The binder covers a largely helical surface of small ribosomal subunit protein uS9 from Pirellulaceae, laying two helices of its own across a nonpolar patch bordered by charged side chains. Structures and binding effects here all come from computation and may be mistaken.

Target: MVAVKKDKINGDALGTGRRKSSVARVRVRAGSGKIVVNSKPMGEYFVNAQDQASIKQTLDAVGLNEQVDVLVRVSGGGMTGQSGAVRMGLARALVSYDESLHEPLRDGSYLTRDSRMKERKKPGLRGARRGVQFSKR

Starting minibinder, 74 residues: GEEEEEEEDLEVMQAMMRIYERNKAALLEEAAAAAASGGEGSEAIVRALLQRIENMEKNMANFMRLYLKDIQDD

A model of the two together, with the target as the first chain:
């Protein structure tokens, strides 16, 4: 189960991506297909056509091209690392965006837990830290 | 850790695939409805919808390839 993240102020779906030393914070909202990176159009920020295409392909893969606007803040690393971080963050934001459309929204974190959510109920591990109680939040 | 990141990445890939499948199915239903209506311009509408589906298939394959490559290179 992927955690849904939304911006409490604007309701934007959020996703963070990392690639090497690059970090991208991605916001997705309903819109017309605009992609803005660090306050510039994506085509001005990423001058390499392959980087531009890879970011657009993420939207096209799920059929949301021209249906959402994407806002990105990215830093660190070089352009290739940044475009990869954006791609990963965009994927996470799109998952959150889609889940917000198909289930009731909750403030901040997550539904079935509020008091117990944050945590990474990671698969593959006993995950639970234990402590005084069996906690999975 | 690295194991937690790999599992989170796998979950993201699975979720993206589910969104893709659902949205593709919705486009197929829309194309079927347009074809069944038989209205003027329905062939163009169907063709456009099928083209969008083909584009989604190509782009999802490429997205998954790049995402897996990024995970393996890290």
């Amino acid at each position: 189960m992927v955690a849904v993240k939304k911006d409490k102020i604007n309701g934007d779906a959020l996703g963070t991506g990392r690639r090497k030393s690059s970090v991208a914070r991605v916001r997705v909202r309903a819109g017309s297909g605009k992609i803005v990176v660090n306050s510039k159009p994506m085509g001005e920020y990423f001058v390499n056509a392959q980087d531009q295409a890879s970011i657009k392909q993420t939207l096209d893969a799920v059929g949301l091209n021209e249906q959402v606007d994407v806002l990105v803040r990215v830093s660190g690393g070089g352009m290739t690392g940044q475009s990869g971080a954006v791609r990963m963050g965009l994927a996470r934001a799109l998952v959150s965006y889609d889940e917000s459309l198909h289930e009731p929204l909750r403030d901040g974190s997550y539904l079935t837990r509020d008091s117990r959510m944050k945590e990474r109920k990671k698969p593959g591990l006993r995950g639970a830290r234990r402590g005084v109680q069996f906690s999975k939040r | 850790g690295e194991e937690e990141e790999e599992e989170e990445d796998l979950e993201v890939m699975q979720a993206m695939m589910r969104i893709y499948e659902r949205n593709k199915a919705a486009l197929l239903e829309e194309a079927a409805a347009a074809a069944a209506s038989g209205g003027e311009g329905s062939e163009a509408i169907v063709r456009a919808l099928l083209q969008r589906i083909e584009n989604m298939e190509k782009n999802m394959a490429n997205f998954m390839r790049l995402y897996l490559k990024d995970i393996q290179d890290d």

Each mutant is made from the running best and compared with it. Swapped residues belong to the binder, and the partners they touch belong to the target.

## Mutant 1

Helix 2's Asn59 packs against target Gln57, Asp60 and Ala61, the terminal Asp74 pairs with Arg19, and Glu4 and Glu8 touch little. What follows from E4H, E8H, N59V and D74P?

Result: The mutant is a poorer predicted binder. Val59 loses Gln57, Pro74 loses the salt bridge, and the histidines add nothing. Binder Met56 and Phe63 also shed contacts, suggesting that helix 2 sits less snugly.

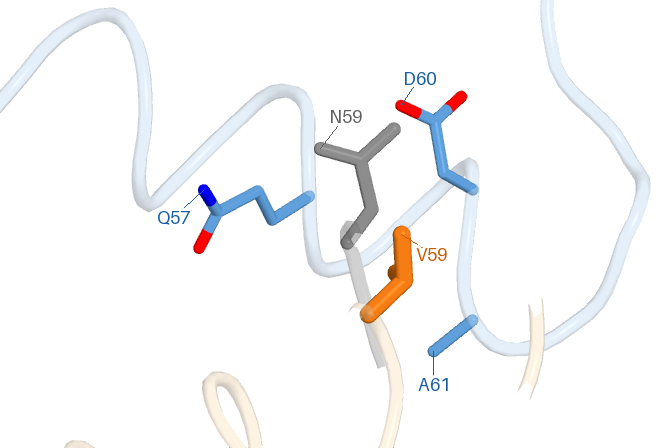
N59V beside target Gln57, Asp60 and Ala61, with the old side chain gray, the new one orange and target residues blue. Only one of the repeated predictions is pictured each time, with dashes for its possible hydrogen bonds; the description keeps to bonds found in a majority of the models.

## Mutant 2

Helix 1's Ile19 rests on target Val62, Val95 and Asp98, Leu66 rests on Arg87, and Glu7 has no steady partner. How do E7A, I19L and L66Q fare?

Result: Predicted binding is about unchanged, and the running best stays. Leu19 trades Val95 for Leu94, while Gln66 still packs against Arg87. The nonpolar patch apparently accepts either aliphatic shape.

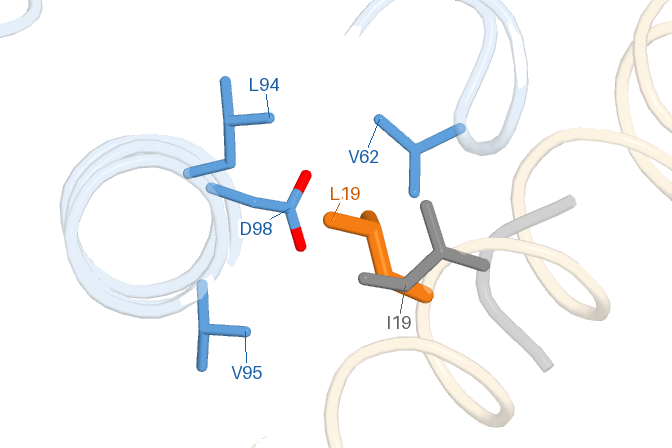
I19L among target Val62, Leu94, Val95 and Asp98.

## Mutant 3

Near the end of helix 2, Asp70 forms salt bridges with target Arg19 and Arg87. What happens with D70W, plus I19F on the nonpolar patch?

Result: The pair is predicted to impair binding. Phe19 reaches Leu64 and Leu94 but leaves Val95. Trp70 packs against both arginines and hydrogen-bonds to Arg19 through its backbone. Lost charge pairing or the bulkier Phe19 could be responsible.

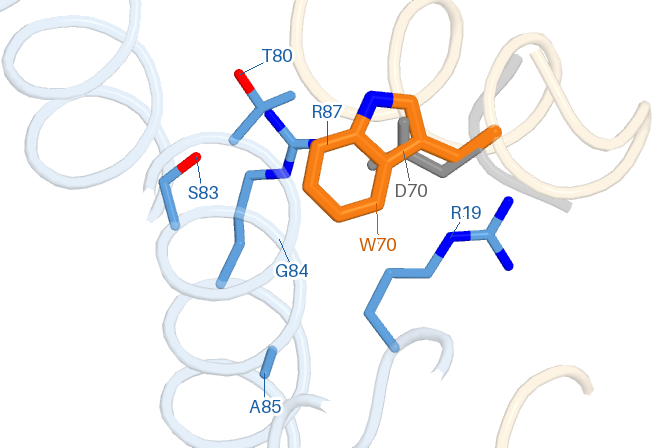
D70W near target Arg19, Gly84 and Arg87.

## Mutant 4

Helix 1's Arg22 pairs with target Asp98 and leans on His102, whereas Glu8 only grazes Arg92. What do E8L and R22L do?

Result: This mutant is inferior by the score. The binder shifts, and Leu22 finds no steady partner. With position 8 still marginal, the missing salt bridge is the likelier cause.

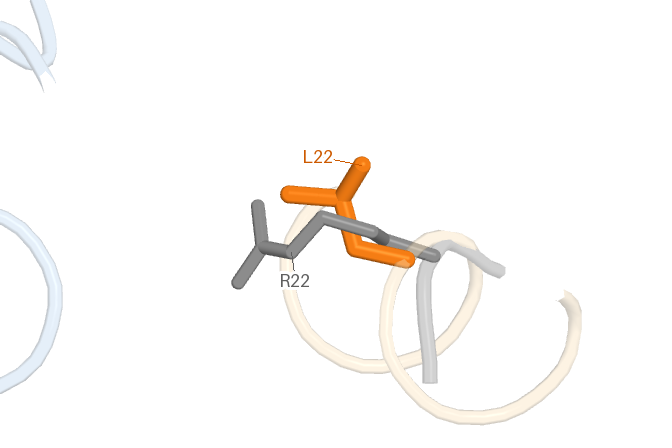
R22L, with no target residue close enough to draw.

## Mutant 5

Glu4 is free, Leu66 touches target Arg87, and Asp70 pairs with Arg19 and Arg87. Where do E4R, L66Q and D70Q lead?

Result: The score is about level, so the swaps are dropped. Both glutamines hydrogen-bond to Arg87, and Gln70 also bonds to Arg19 and the Gly84 backbone. A neutral polar network can seemingly replace the salt bridges.

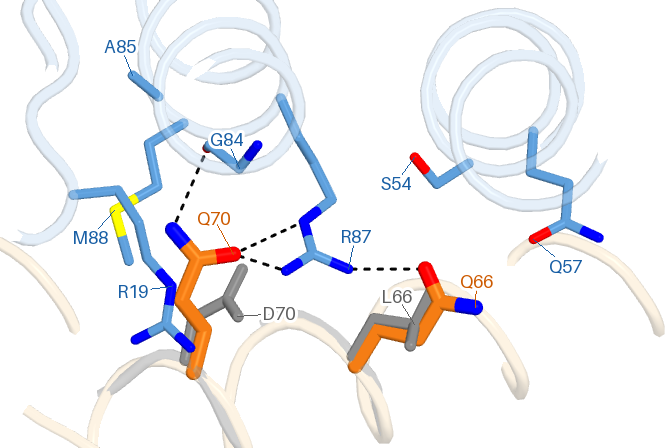
D70Q and L66Q around target Arg19, Gly84 and Arg87.

## Mutant 6

Ala15 touches target Val95, Met56 covers Val62 and Gly63, and helix 2's Phe63 sits against Thr58, Arg87 and Ala91. What comes of A15M, M56E and F63Y?

Result: It is a far poorer predicted binder. In a shifted pose, Met15 keeps Val95, but Glu56 hardly reaches the target and Tyr63 retains only Arg87. A charge and a hydroxyl probably suit these nonpolar sites badly.

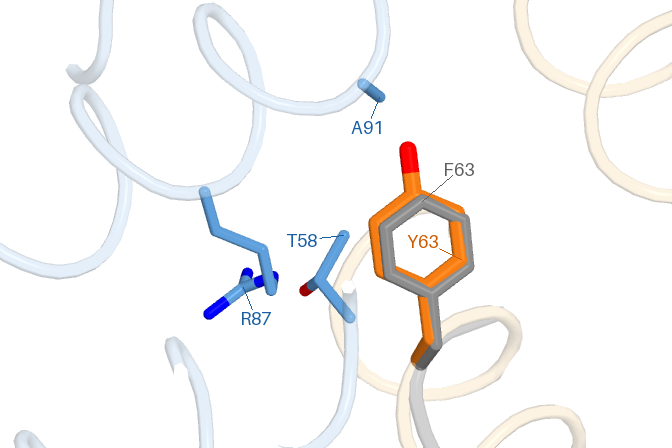
F63Y beside target Thr58, Arg87 and Ala91.

## Mutant 7

Ala26 has no steady partner, Arg52 brushes the target around Gly63, and Leu66 lies on Arg87. How do A26E, R52L and L66D compare?

Result: They are predicted to improve binding, giving a new running best. Asp66 hydrogen-bonds to Gln57 while staying against Arg87, and binder Phe63 also reaches Gln57. An acid plausibly suits this polar, positive spot, though the other swaps may contribute without steady contacts.

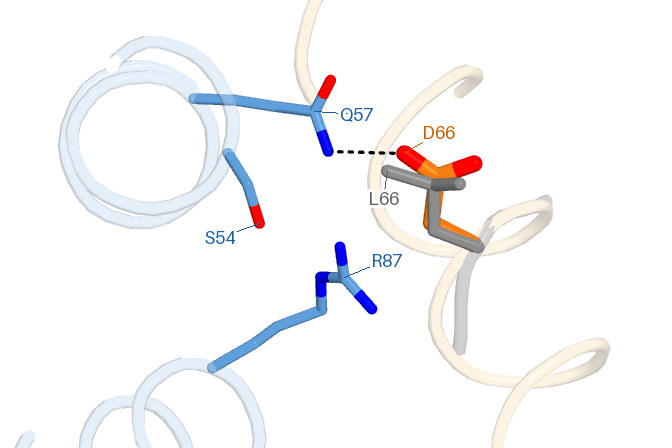
L66D near target Ser54, Gln57 and Arg87.

## Mutant 8

Arg22 holds target Asp98 and His102, and Met56 lies over Val62 and Gly63. What is the effect of R22A with M56Y?

Result: The mutant is far inferior by the score and cannot be placed reliably on the target. Alanine cannot form the salt bridge, and tyrosine may crowd the loop at Gly63.

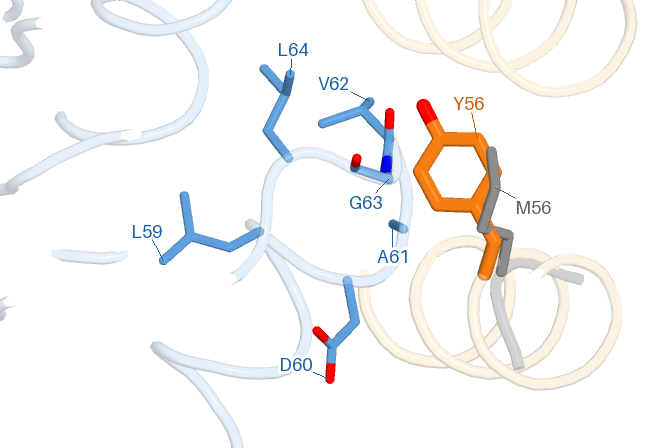
M56Y overlaid on the earlier pose, near target Ala61, Val62 and Gly63.

## Mutant 9

Glu11 bonds to the target's Met1 backbone, Arg22 and Asp73 pair with Asp98 and Arg19, and Asn59 packs beside Ala61. What about E11Q, R22W, N59F and D73Y?

Result: They are predicted to impair binding severely, and no dependable pose emerges. Replacing two salt-bridging residues and a compact amide with rings offers several possible causes.

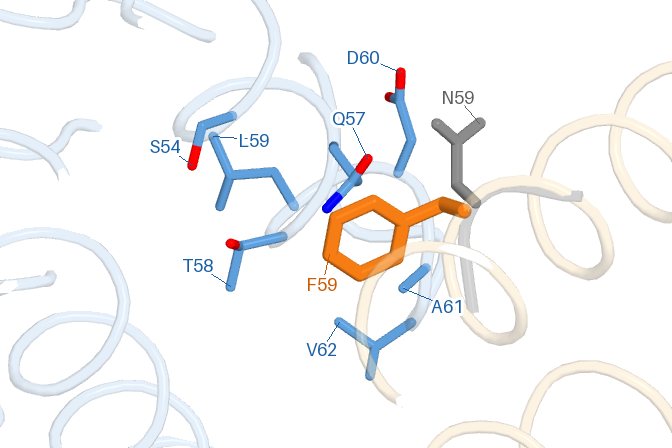
N59F overlaid on the earlier pose, near target Gln57, Asp60 and Ala61.

## Mutant 10

Val12 touches target Val2, Ala91 and Arg92. Asn59 sits by Asp60, and Phe63 spans Gln57, Thr58, Arg87 and Ala91. How do V12F, N59S and F63R perform?

Result: A much poorer predicted binder emerges. Ser59 keeps its partners, but Phe12 and Arg63 both lose Ala91. Arg63 hydrogen-bonds to Thr58 and the Arg87 backbone, yet puts positive charge beside Arg87. Repulsion and lost packing likely outweigh those bonds.

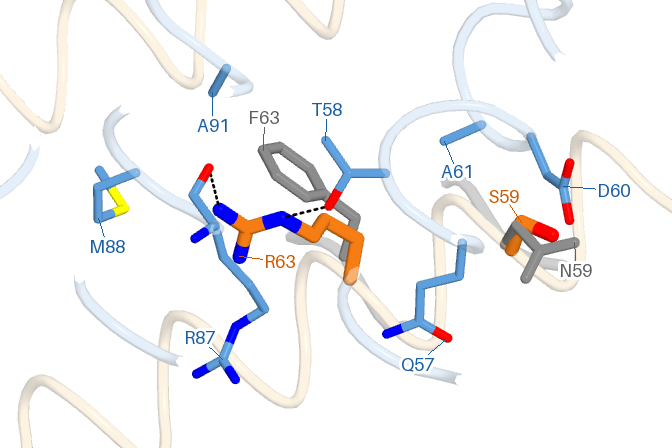
F63R and N59S near target Thr58, Asp60, Arg87 and Ala91.

## Mutant 11

Helix 2's Asn62 packs against target Gln57, and Asp74 pairs with Arg19. What do N62M and D74Q bring?

Result: The mutant is superior by the score and becomes the running best. Met62 stays on Gln57, perhaps covering it more fully, while Gln74 bonds to the target's Arg18 backbone. Either could help, and the terminal salt bridge appears dispensable.

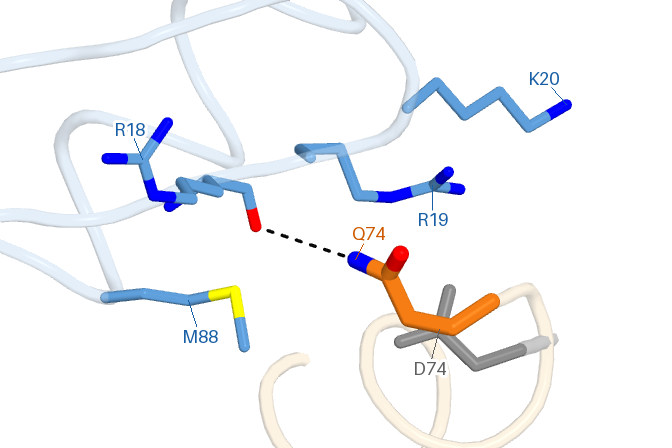
D74Q near target Arg18, Arg19 and Lys20.

## Mutant 12

Glu11 touches target Met1, Ile19 covers Val62 and Val95, and Arg22 and Asp73 pair with Asp98 and Arg19. What follows from E11D, I19T, R22M and D73N?

Result: Predicted binding is greatly impaired, and the pose is uncertain. Threonine offers the patch less nonpolar surface, and neither Met22 nor Asn73 can form a salt bridge, so several losses may add up.

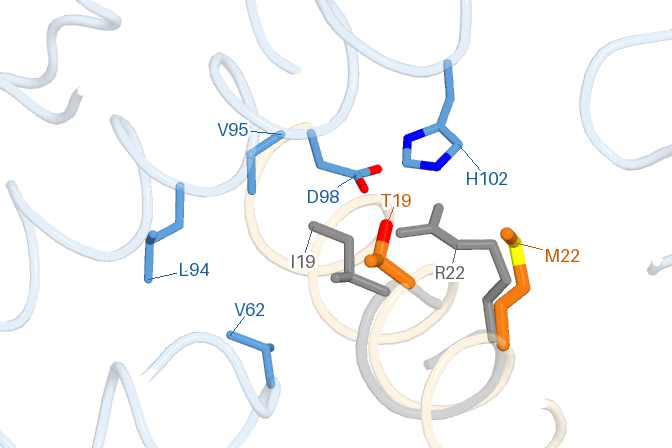
I19T and R22M overlaid on the earlier pose, near target Val62, Val95, Asp98 and His102.

## Mutant 13

Asp9 pairs with target Arg92, Asn55 skims Asp60, Met60 touches Ala61, and Tyr67 lies on Arg87 and Met88. How do D9Q, N55Y, M60W and Y67M fare?

Result: This is a better predicted binder and takes over as the running best. The pose shifts, and Gln9 trades the salt bridge for packing on Met88. Tyr55 both packs against and hydrogen-bonds to Asp60, while Trp60 and Met67 keep their predecessors' partners. Broader packing may outweigh contacts lost at binder positions 11, 66 and 74, though no swap is tested alone.

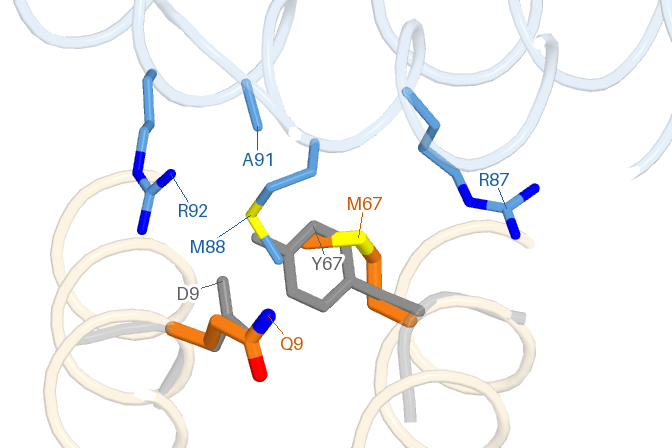
Y67M and D9Q near target Arg87, Met88 and Arg92.

## Mutant 14

Arg22 pairs with target Asp98 and now hydrogen-bonds to His102, while Glu8 and Asp66 make only glancing contact. What happens with E8R, R22D and D66E?

Result: The mutant is far inferior by the score, with no trustworthy placement. Asp22 would face another acid in Asp98, making charge reversal the leading suspect.

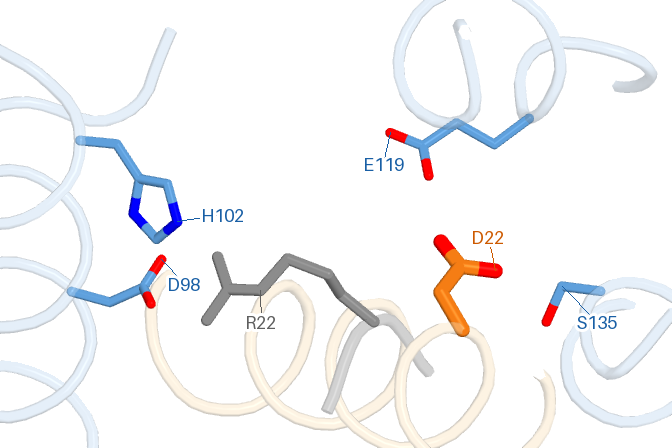
R22D overlaid on the earlier pose, near target Asp98 and His102.

## Mutant 15

Met56 covers target Val62 and Gly63, Tyr20 grazes Ala61 and Val62, and Glu21 and Leu68 lack steady partners. Where do Y20L, E21I, M56R and L68D lead?

Result: They are predicted to impair binding greatly. The binder shifts, Arg56 only skims the surface, and binder Met16 and Trp60 lose Leu94 and Ala61 respectively. As with glutamate earlier, a charge at position 56 seems a poor substitute for methionine.

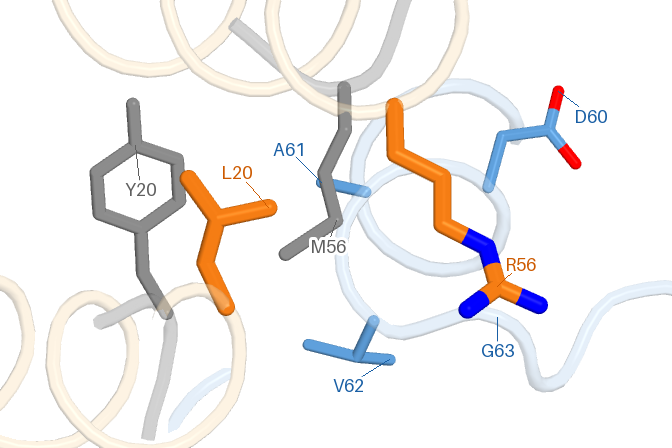
M56R and Y20L near target Asp60, Ala61, Val62 and Gly63.

## Mutant 16

Ala15 touches target Val95, Asn59 meets Gln57, Asp60 and Ala61, and binder Arg18 is free. What do A15M, R18Q and N59L do?

Result: The mutant is a poorer predicted binder. The pose shifts, Met15 gains no partner, and binder Phe63 leaves Ala91. Leu59 loses Gln57, as valine did, hinting that a polar side chain fits better here.

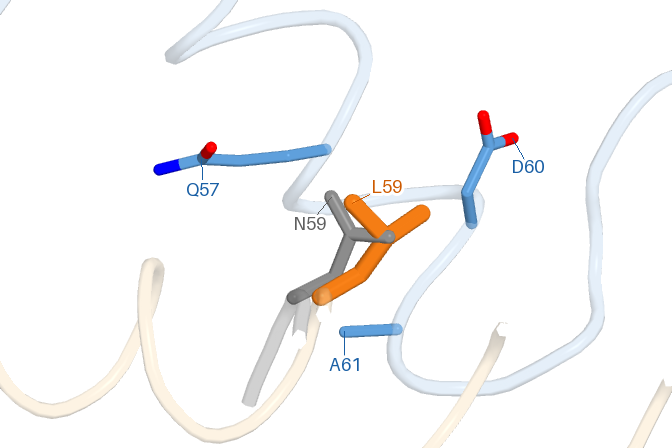
N59L beside target Gln57, Asp60 and Ala61.

## Mutant 17

Helix 1's Asn23 bonds to the target's Val62 backbone. Asp70 and Asp73 both pair with Arg19, and Asp70 also with Arg87. What comes of N23M, D70Y and D73W?

Result: It is far inferior by the score, and its position is unresolved. Methionine cannot reproduce the amide's hydrogen bond, and the rings remove both acids, probably weakening two separate attachment points.

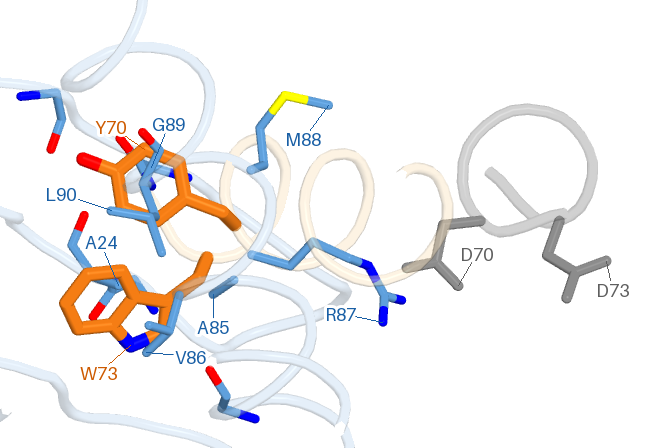
D70Y and D73W overlaid on the earlier pose, near target Arg87 and Met88.

## What the target asks for

Mutant 13 is the overall best, a far better predicted binder than the start, with a confidently modelled interface. It carries A26E, R52L, L66D, N62M, D74Q, D9Q, N55Y, M60W and Y67M.

Final sequence: GEEEEEEEQLEVMQAMMRIYERNKAELLEEAAAAAASGGEGSEAIVRALLQLIEYMEKNWAMFMRDMLKDIQDQ

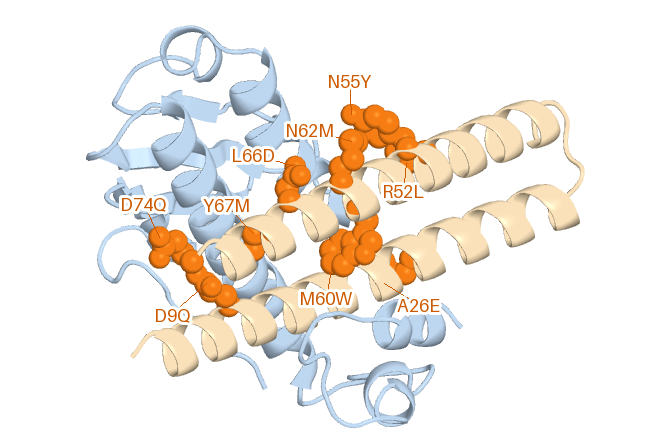
The final complex, with the target pale blue, the binder pale orange and side chains changed from the start as orange spheres.

The predictions favor a nonpolar center: binder Val12, Ala15, Met16 and isoleucine or leucine at 19 over target Val62, Ala91, Leu94 and Val95, with Met56 by Gly63 and Phe63 between Thr58 and Ala91. Binder Tyr55, Trp60, Met62 and Met67 extend the packing, though each arrives alongside other swaps.

Around that center, they favor binder Arg22 facing target Asp98 and His102, Asn23 at the Val62 backbone, and Asn59 beside Gln57. Toward target Arg19 and Arg87, they favor aspartate or glutamine at binder position 70 and aspartate at 73.

They disfavor replacing Arg22, placing charges at binder positions 56 or 63, making 59 nonpolar, and putting aromatic rings at 70 or 73. Every mutant with such a change scores lower, although each also carries other swaps.